Student: I'd like to understand the surface this binder covers. The target is a Peptidase A2 domain-containing protein, and the binder is a minibinder of 87 residues.
Target sequence: MDILKRFEVSYYPSGREVVELVFCFDSGSPYTFIKQTSALRVGKLFELAEPAPFGGLGGGNFGSKKIIHLYVKLLEFWCSQVAYVVEDNILEKDYDVLAGHNFMQIYGIKLLPHEGDIEIDEVRLRLAQRIRYEV
Starting binder sequence: NILEKVEKEIKDILKKYGIKVDYLFIDEDGYVYIGTDDDIKDVVFEPLNDKDKYLVIIDNHEDYEKIFAIIDKDGELLGEKLFKRER

A model of the two together, with the target as the first chain:
Amino acid sequence: MDILKRFEVSYYPSGREVVELVFCFDSGSPYTFIKQTSALRVGKLFELAEPAPFGGLGGGNFGSKKIIHLYVKLLEFWCSQVAYVVEDNILEKDYDVLAGHNFMQIYGIKLLPHEGDIEIDEVRLRLAQRIRYEV
Amino acid sequence: NILEKVEKEIKDILKKYGIKVDYLFIDEDGYVYIGTDDDIKDVVFEPLNDKDKYLVIIDNHEDYEKIFAIIDKDGELLGEKLFKRER
């Protein structure tokens, strides 16, 4: 059973112009994917010079020609995420984003399959903020 | 090494767009350390699924500028694009 959770998403690091998207968590995917229609609700798409090839979603090969950079609100933080944009039919109907292992590992997200839920390690999440200033 | 080449490319991109950087360093975990008077919010550096290429994204605090760049494994800039918010 897939774990589905709704998150606030923004194209902007300040969390302006919020869009709510449904995330499906899949520890078997190293990458994060987003439906094209969902990505366009969030912001602008960056076109790759060459399509990025992938395999294994539903047993077939596919490609992605575009990426989006966005922020997901995890607890109190707007967390940076890169997602590969795919045609909507590559993903299932009941979610917008397939959140991969890389996303979960960076932000300390642990799957709780027995409960159909996730757990977020707040200490790891706080430490995972990307930019540091030198003193 | 590849990190030094990427650091140089990022600095060159920032200079092209008028952003003065006093220093820039990428550690082995992928964290970016940047010294600048400009209002930079986020710098993403990560490999694409095509392991021969790296994605660089530079985002600022003004919520209207993102710079995307693709750099190959030899440090060569393959392409770049600036997105600006329309008003």
What does that surface look like, and how do we know?

Tutor: No experiment stands behind any of this: structures and binding effects alike are computed predictions. In the models, the binder covers a mixed surface. The target's strands offer hydrophobic and aromatic residues such as P53, F54, I67, V82 and Y84, with polar H69, Y71 and S80 among them. Its loops add Y11, Y12, P13 and the stretch from K44 to E50, which holds greasy F46 and L48 as well as charged residues. Near the chain's end lie R132, Y133 and V135. A binder therefore has to cover greasy patches while satisfying polar groups and charges.

Student: Start with the binder's loop residue N49. What happens with N49G?

Tutor: N49 lies against the target's Y31 and F54, and its side chain hydrogen-bonds to the backbone of P53. Its own backbone also bonds to Y84. The mutation is predicted to boost binding, so N49G becomes the current lead. G49 keeps the backbone bond to Y84 and adds one to Y31, while the side-chain contacts vanish. Perhaps a small residue simply suits this tight spot; the contact count alone wouldn't have suggested it.

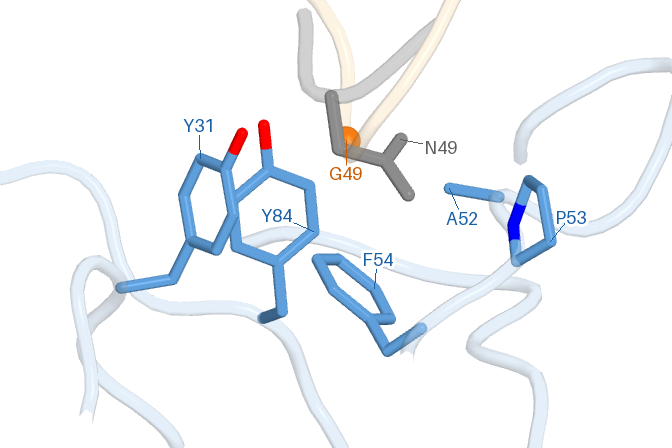
Close-up of N49G, with the old side chain in gray, the new one in orange and target residues Y31, A52, P53, F54 and Y84 in blue. These views use one predicted model apiece and draw its polar contacts as dashes; some don't hold up in repeat predictions, and the text doesn't count them.

Student: Next, four mutations together: D42P, E46I, I57T and F83W. What do the old residues do?

Tutor: On the binder's strands, D42 forms a salt bridge with the target's R132 and hydrogen bonds to H69 and S80, plus a backbone bond to Y133. E46 touches V82, I57 covers H69, and F83 sits against K44 and F46. The combined design scores far below the current lead, which stays in place. Its modelled pose is too uncertain for new contacts to be read. One likely factor is D42P, since proline has neither the acid's charge nor a backbone NH, but the four can't be separated.

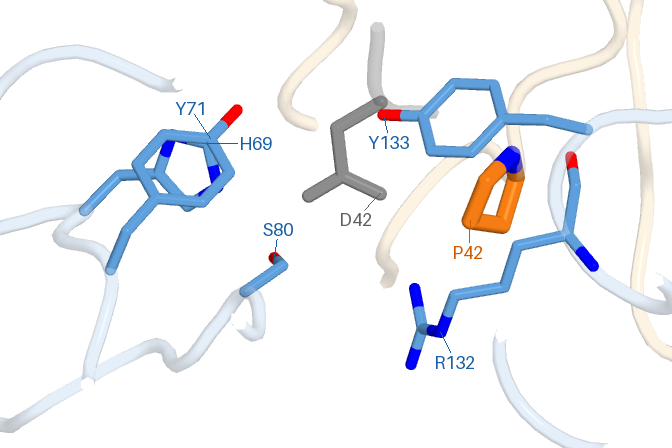
Close-up of D42P, the variant laid onto the earlier design's pose, with target residues H69, Y71, S80, R132 and Y133.

Student: What about D50G with F68Y?

Tutor: D50, in a binder loop, hydrogen-bonds to the target's Y31. F68, on a strand, covers F46, I67 and H69. Together the mutations are expected to enhance affinity, and both are carried forward. Y68 keeps all three of those contacts and adds a hydrogen bond to the backbone of H69, while G50 only grazes Y31 and P53. The tyrosine's hydroxyl probably helps by adding polarity without giving up the aromatic ring. Still, the pair was tested as a unit, so neither mutation earns the credit alone.

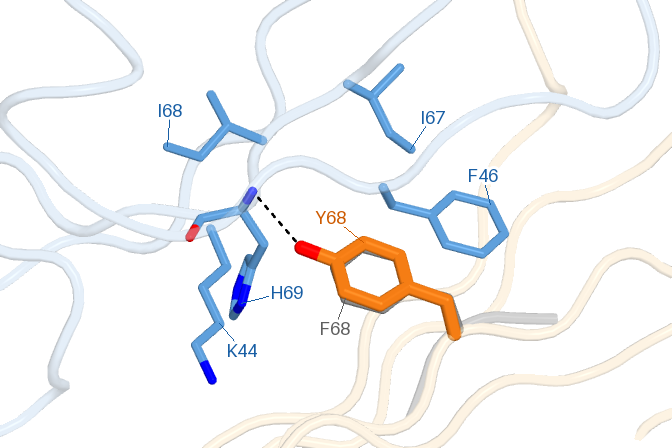
Close-up of F68Y, with target residues K44, F46, I67, I68 and H69.

Student: Now a single change on strand 3 of the binder, K41F. What is K41 doing?

Tutor: It rests against the target's P13. With phenylalanine there, the design scores below the current lead, so K41 stays. F41 finds no lasting contact with the target. Nearby, D42 gains a hydrogen bond to Y71 but leaves H69, and the binder's E62 lets go of S14. The lost contacts may contribute, though they don't settle the cause.

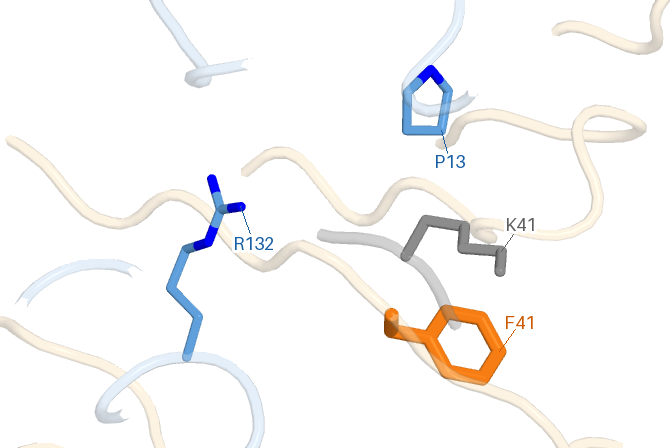
Close-up of K41F, with target residues P13 and R132.

Student: Then R85H, near the binder's end?

Tutor: R85 has mixed company: it contacts and hydrogen-bonds to the target's Y12, pairs with E17, and sits close to R16, which carries the same charge. The prediction is essentially level with the current lead, so R85 is kept. H85 lies against Y11, Y12 and K44 in a somewhat shifted pose, and the binder's D63 loses its salt bridge with R16. Contact with the tyrosines may offset the lost charge pairing.

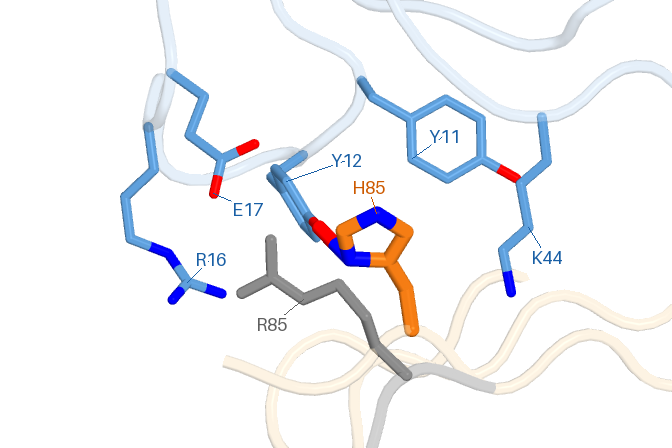
Close-up of R85H, with target residues Y11, Y12, R16, E17 and K44.

Student: How about K53F, on strand 4?

Tutor: K53 is only loosely in contact with the target's E50 in this model, although the starting design shows a salt bridge between them. The mutation is predicted to diminish binding and isn't adopted. F53 makes no steady contact. The binder's Y23 gains a bond to E134 and Y31 reaches R132, but E62 and D63 lose their contacts with S14 and R16. A likely reason is charge: lysine complements E50, and phenylalanine can't.

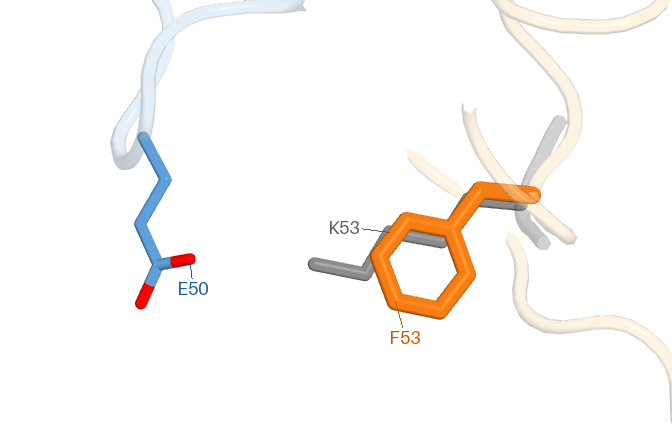
Close-up of K53F, with target residue E50.

Student: G79 has no side chain to speak of. What would G79Q do?

Tutor: G79, on strand 6, has no steady contact with the target. Glutamine there is expected to enhance affinity, and G79Q joins the current lead. Q79 spreads over F46, L48 and A49, and its side chain hydrogen-bonds to the backbone of E47 and A49. The binder's I70 also picks up the target's L48. The plausible reading is that a longer polar side chain fills a space that glycine left empty and meets polar backbone there.

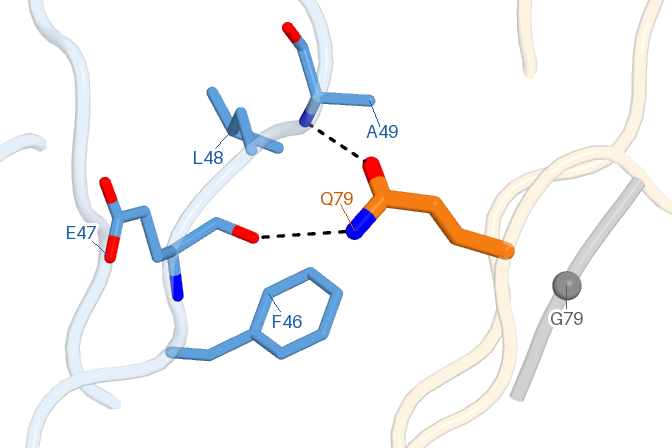
Close-up of G79Q, with target residues F46, E47, L48 and A49.

Student: Then two acids go in together, D42E and I70E. What do they replace?

Tutor: D42 contacts the target's H69 and hydrogen-bonds to both H69 and S80. I70 covers F46 and L48. The double mutant scores below the current lead, which is retained. E42 touches only Y71. E70 reaches L48 and A49 and bonds to the backbone of A49, but it leaves F46. The binder's V44 also loses V82. Putting a charge where a greasy residue covered F46 probably hurts, and the longer acid at 42 doesn't recover the old bonds. The shares can't be divided.

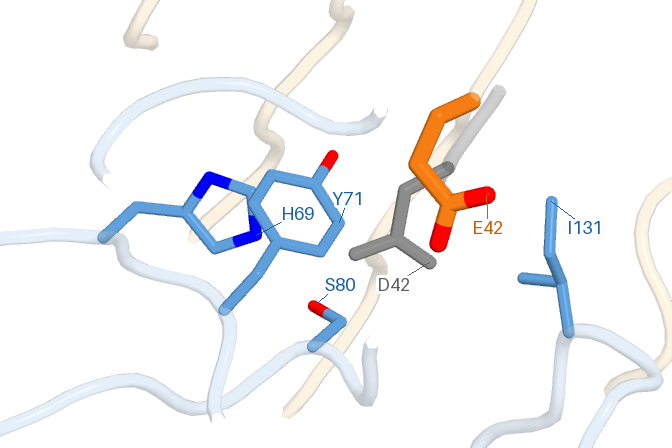
Close-up of D42E, with target residues H69, Y71, S80 and I131.

Student: E46 seems underused. Does E46W cover more?

Tutor: E46 makes only slight contact with the target's V82 and Y84. Tryptophan does cover more, yet it is predicted to diminish binding, so E46 remains. W46 sits against Q81, V82 and I106. Meanwhile D42 trades its H69 contacts for a bond to Y71, and V44 loses V82. The bulky ring may be disturbing its neighbors, which would make its own contacts a poor bargain.

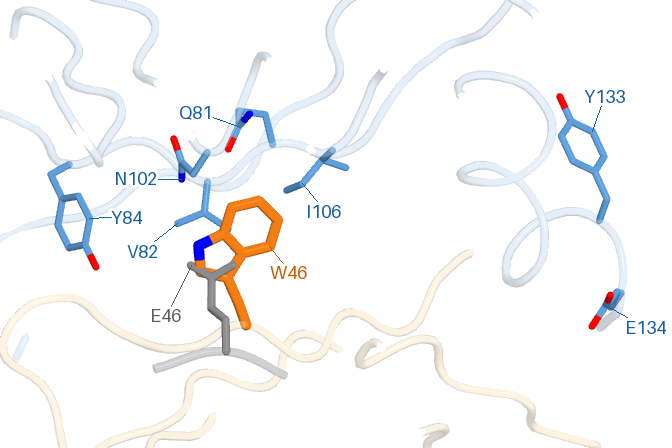
Close-up of E46W, with target residues Q81, V82, Y84, N102, I106, Y133 and E134.

Student: Let's revisit K41F, now that Q79 is in the background. Is K41 still on P13?

Tutor: Yes, K41 still rests against the target's P13. This time the mutation scores about level with the current lead, which keeps its lysine. F41 again finds no steady partner. D42 swaps H69 for a hydrogen bond to Y71, and R85 moves onto Y11, away from the like charge of R16. The contacts don't explain why the change looks milder than before, only that its effect depends on the background.

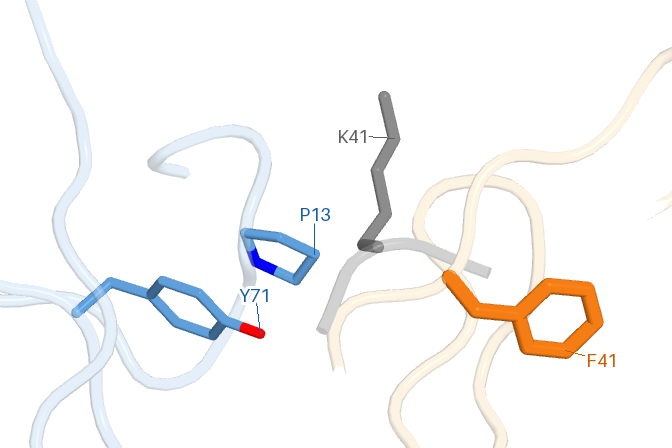
Close-up of K41F in the later background, with target residues P13 and Y71.

Student: And K41F combined with I34L, T36S and E86S?

Tutor: K41 is the only one of the four old residues with a steady target contact, again P13. The combination is predicted to boost binding, so all four mutations enter the current lead. L34, S36 and S86 still don't touch the target, and F41 only brushes R132. Elsewhere, the binder's Y33 reaches V135, while D42 bonds to Y71 instead of H69 and S80. K41F alone was level in this same background, so the gain seems to need the company, but the contacts don't show which partner matters.

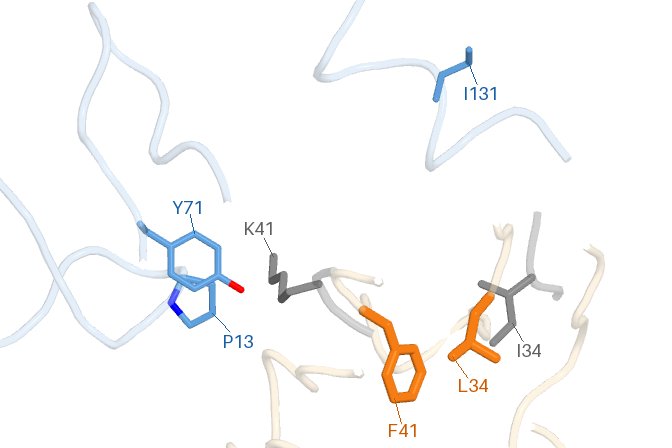
Close-up of K41F and I34L, with target residues P13, Y71 and I131.

Student: Suppose G49N, G50D, Y68F and Q79G are made together, restoring the starting residues at those positions. What is at stake?

Tutor: G49 gives a backbone bond to the target's Y84, and G50 just reaches Y31. Y68 covers F46 and H69 and bonds to the backbone of H69. Q79 covers F46, L48 and A49, with bonds to the backbone of E47 and A49. The reversal scores far below the current lead and is dropped. N49 regains Y31, F54 and the backbone of P53, but D50 and G79 have no steady contact. F68 keeps its ring contacts without the hydrogen bond. The lost polar contacts at 68 and 79 probably matter, though the design can't rank the four.

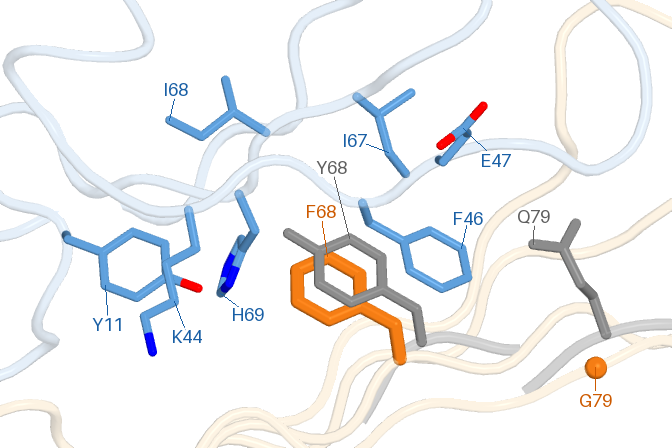
Close-up of Y68F and Q79G, with target residues Y11, K44, F46, E47, I67, I68 and H69.

Student: What if two greasy residues shrink, with I40S and F83V?

Tutor: I40 lies against the target's Y133, and F83 against K44 and F46. The pair is expected to reduce affinity, so both originals stay. S40 loses Y133, and V83 holds K44 but not F46. Contacts with V135 and P53 also disappear elsewhere. Smaller side chains likely leave hydrophobic surface uncovered, with the blame shared between the two.

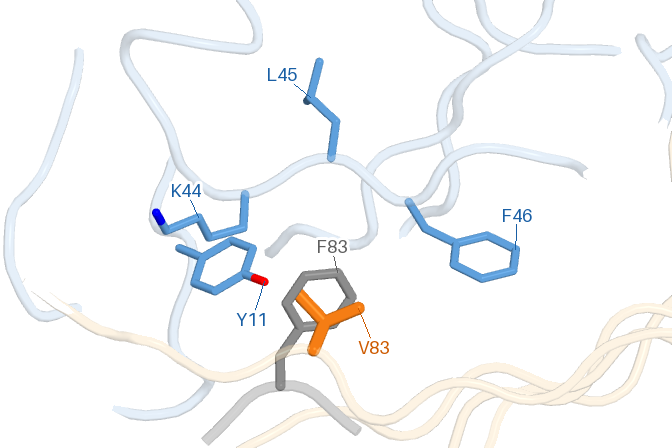
Close-up of F83V, with target residues Y11, K44, L45 and F46.

Student: Consider G49Y, G50V, I57T and Y68R, which build up the loop and change two strand positions.

Tutor: The old roles of 49, 50 and 68 are as before, and I57 covers the target's H69. This design is predicted to diminish binding by a wide margin, and none of it is carried forward. Y49 touches Y31, P53, F54 and Y84 and even keeps its backbone bond, whereas V50 touches nothing steadily. T57 stays on H69. R68 still lies along F46 and H69 but lacks the hydrogen bond. The pose shifts, and D42 loses Y71. Replacing an aromatic ring with a charge beside F46 is a likely cost, but one of four possible ones.

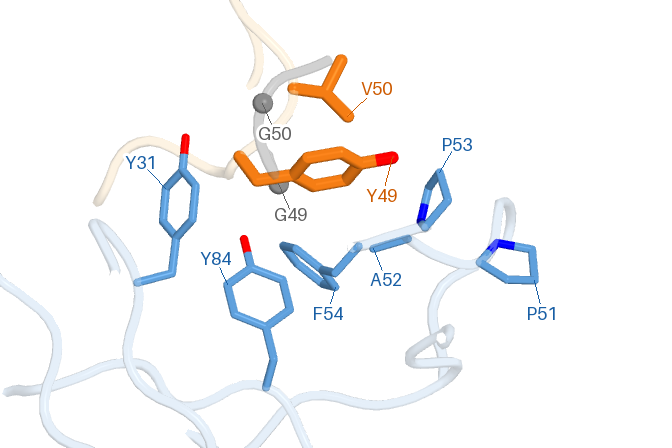
Close-up of G49Y and G50V, with target residues Y31, P51, A52, P53, F54 and Y84.

Student: And G49I, Y68L, I70L and R87M?

Tutor: Here I70 covers the target's F46 and L48, R87 has no steady contact, and 49 and 68 act as before. The result falls far below the current lead, which stands. I49 gains Y31, F54 and Y84 while keeping its backbone bond. L68 retains only F46, L70 drops L48, and M87 remains out of contact. Leucine at 68 has neither an aromatic ring nor a hydroxyl, which may explain part of the drop.

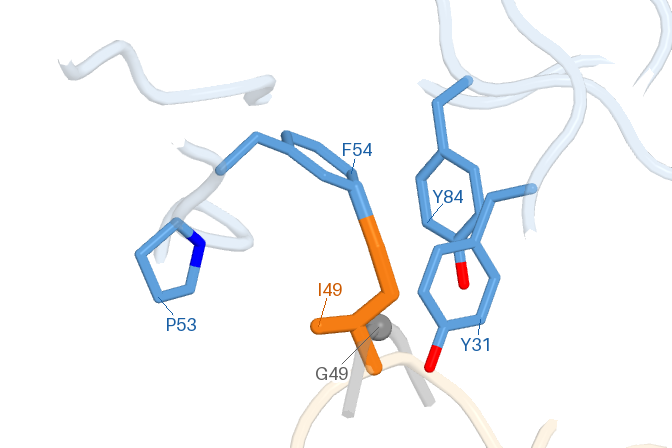
Close-up of G49I, with target residues Y31, P53, F54 and Y84.

Student: Next come V44R, G50D, Y68I and Q79S. What does V44 touch?

Tutor: V44 sits on the target's V82; the other three keep the roles already described. Affinity is expected to be greatly reduced, so the current lead holds. R44 leaves V82 for S80, where it forms a hydrogen bond. D50 has no steady contact, I68 keeps only F46, and S79 scarcely meets F46. The pose shifts too. Isoleucine and serine can't replace the polar contacts of Y68 and Q79, a probable part of the loss, though V44R and G50D are mixed in.

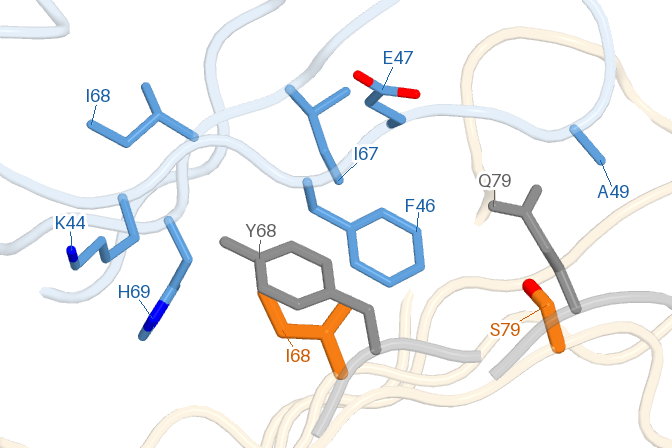
Close-up of Y68I and Q79S, with target residues K44, F46, E47, A49, I67, I68 and H69.

Student: And L82S, on strand 6?

Tutor: L82 has no steady contact with the target. The mutation makes almost no predicted difference, and the current lead keeps its leucine. S82 doesn't touch the target either, so there was no direct contact to lose.

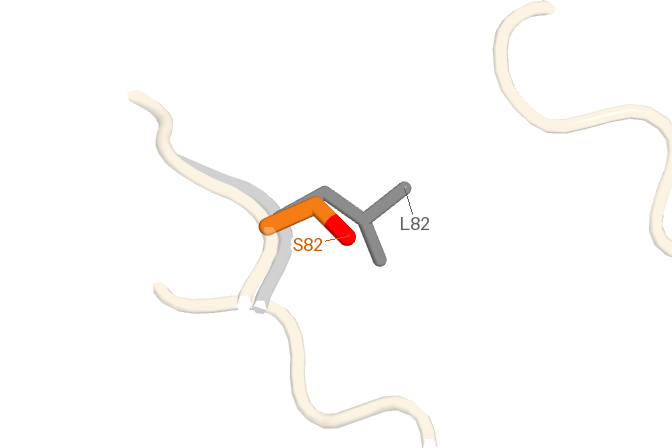
Close-up of L82S, with no target residue close enough to be drawn.

Student: So which design finishes on top?

Tutor: The one that gained I34L, T36S, K41F and E86S, on top of N49G, D50G, F68Y and G79Q. It is predicted to score far above the starting design, with a confidently modelled interface.
Final binder sequence: NILEKVEKEIKDILKKYGIKVDYLFIDEDGYVYLGSDDDIFDVVFEPLGGKDKYLVIIDNHEDYEKIYAIIDKDGELLQEKLFKRSR

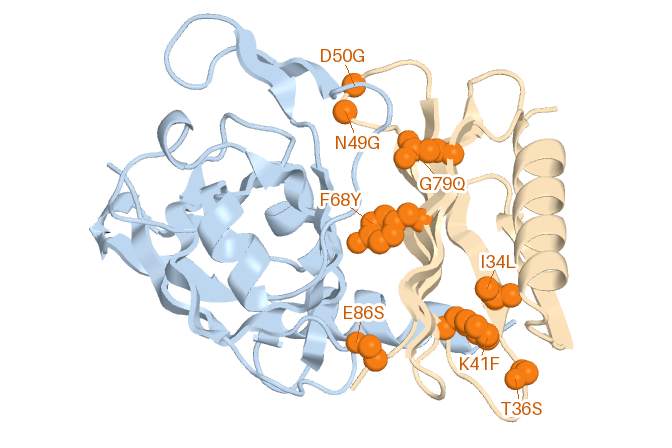
The whole final complex, with the target in pale blue, the binder in pale orange and the side chains that differ from the start as orange spheres.

Student: What does this target want from a binder, then?

Tutor: The predictions favor dense, mostly greasy cover around the target's F46, with polar groups placed to meet its backbone. Binder positions 68, 70, 79, 81 and 83 carry that patch. At 68 they favor tyrosine, an aromatic with a hydroxyl; phenylalanine, arginine, leucine and isoleucine all appeared in much weaker designs, though always alongside other changes. At 79, glutamine beat glycine on its own. Positions 70 and 83 look best as isoleucine and phenylalanine, again judged only from combinations.

Around the target's H69, Y71 and V82, the lead uses D42, V44, L55, I57 and D59. A short acid at 42 and a small greasy residue at 44 are favored, but their replacements were never tested alone. A lysine at 53 suits E50, and losing it was unfavorable by itself.

At 49, glycine beat asparagine directly, and larger residues came only in poor combinations despite touching more of the target. E46W, tested alone, gives the same warning: extra contact isn't automatically better. Position 41 depends on its background, while R85H and L82S changed little. So the predictions favor avoiding bulk at 46 and 49, charge in the greasy patch, and proline at 42, with that last point drawn from a single four-mutation design.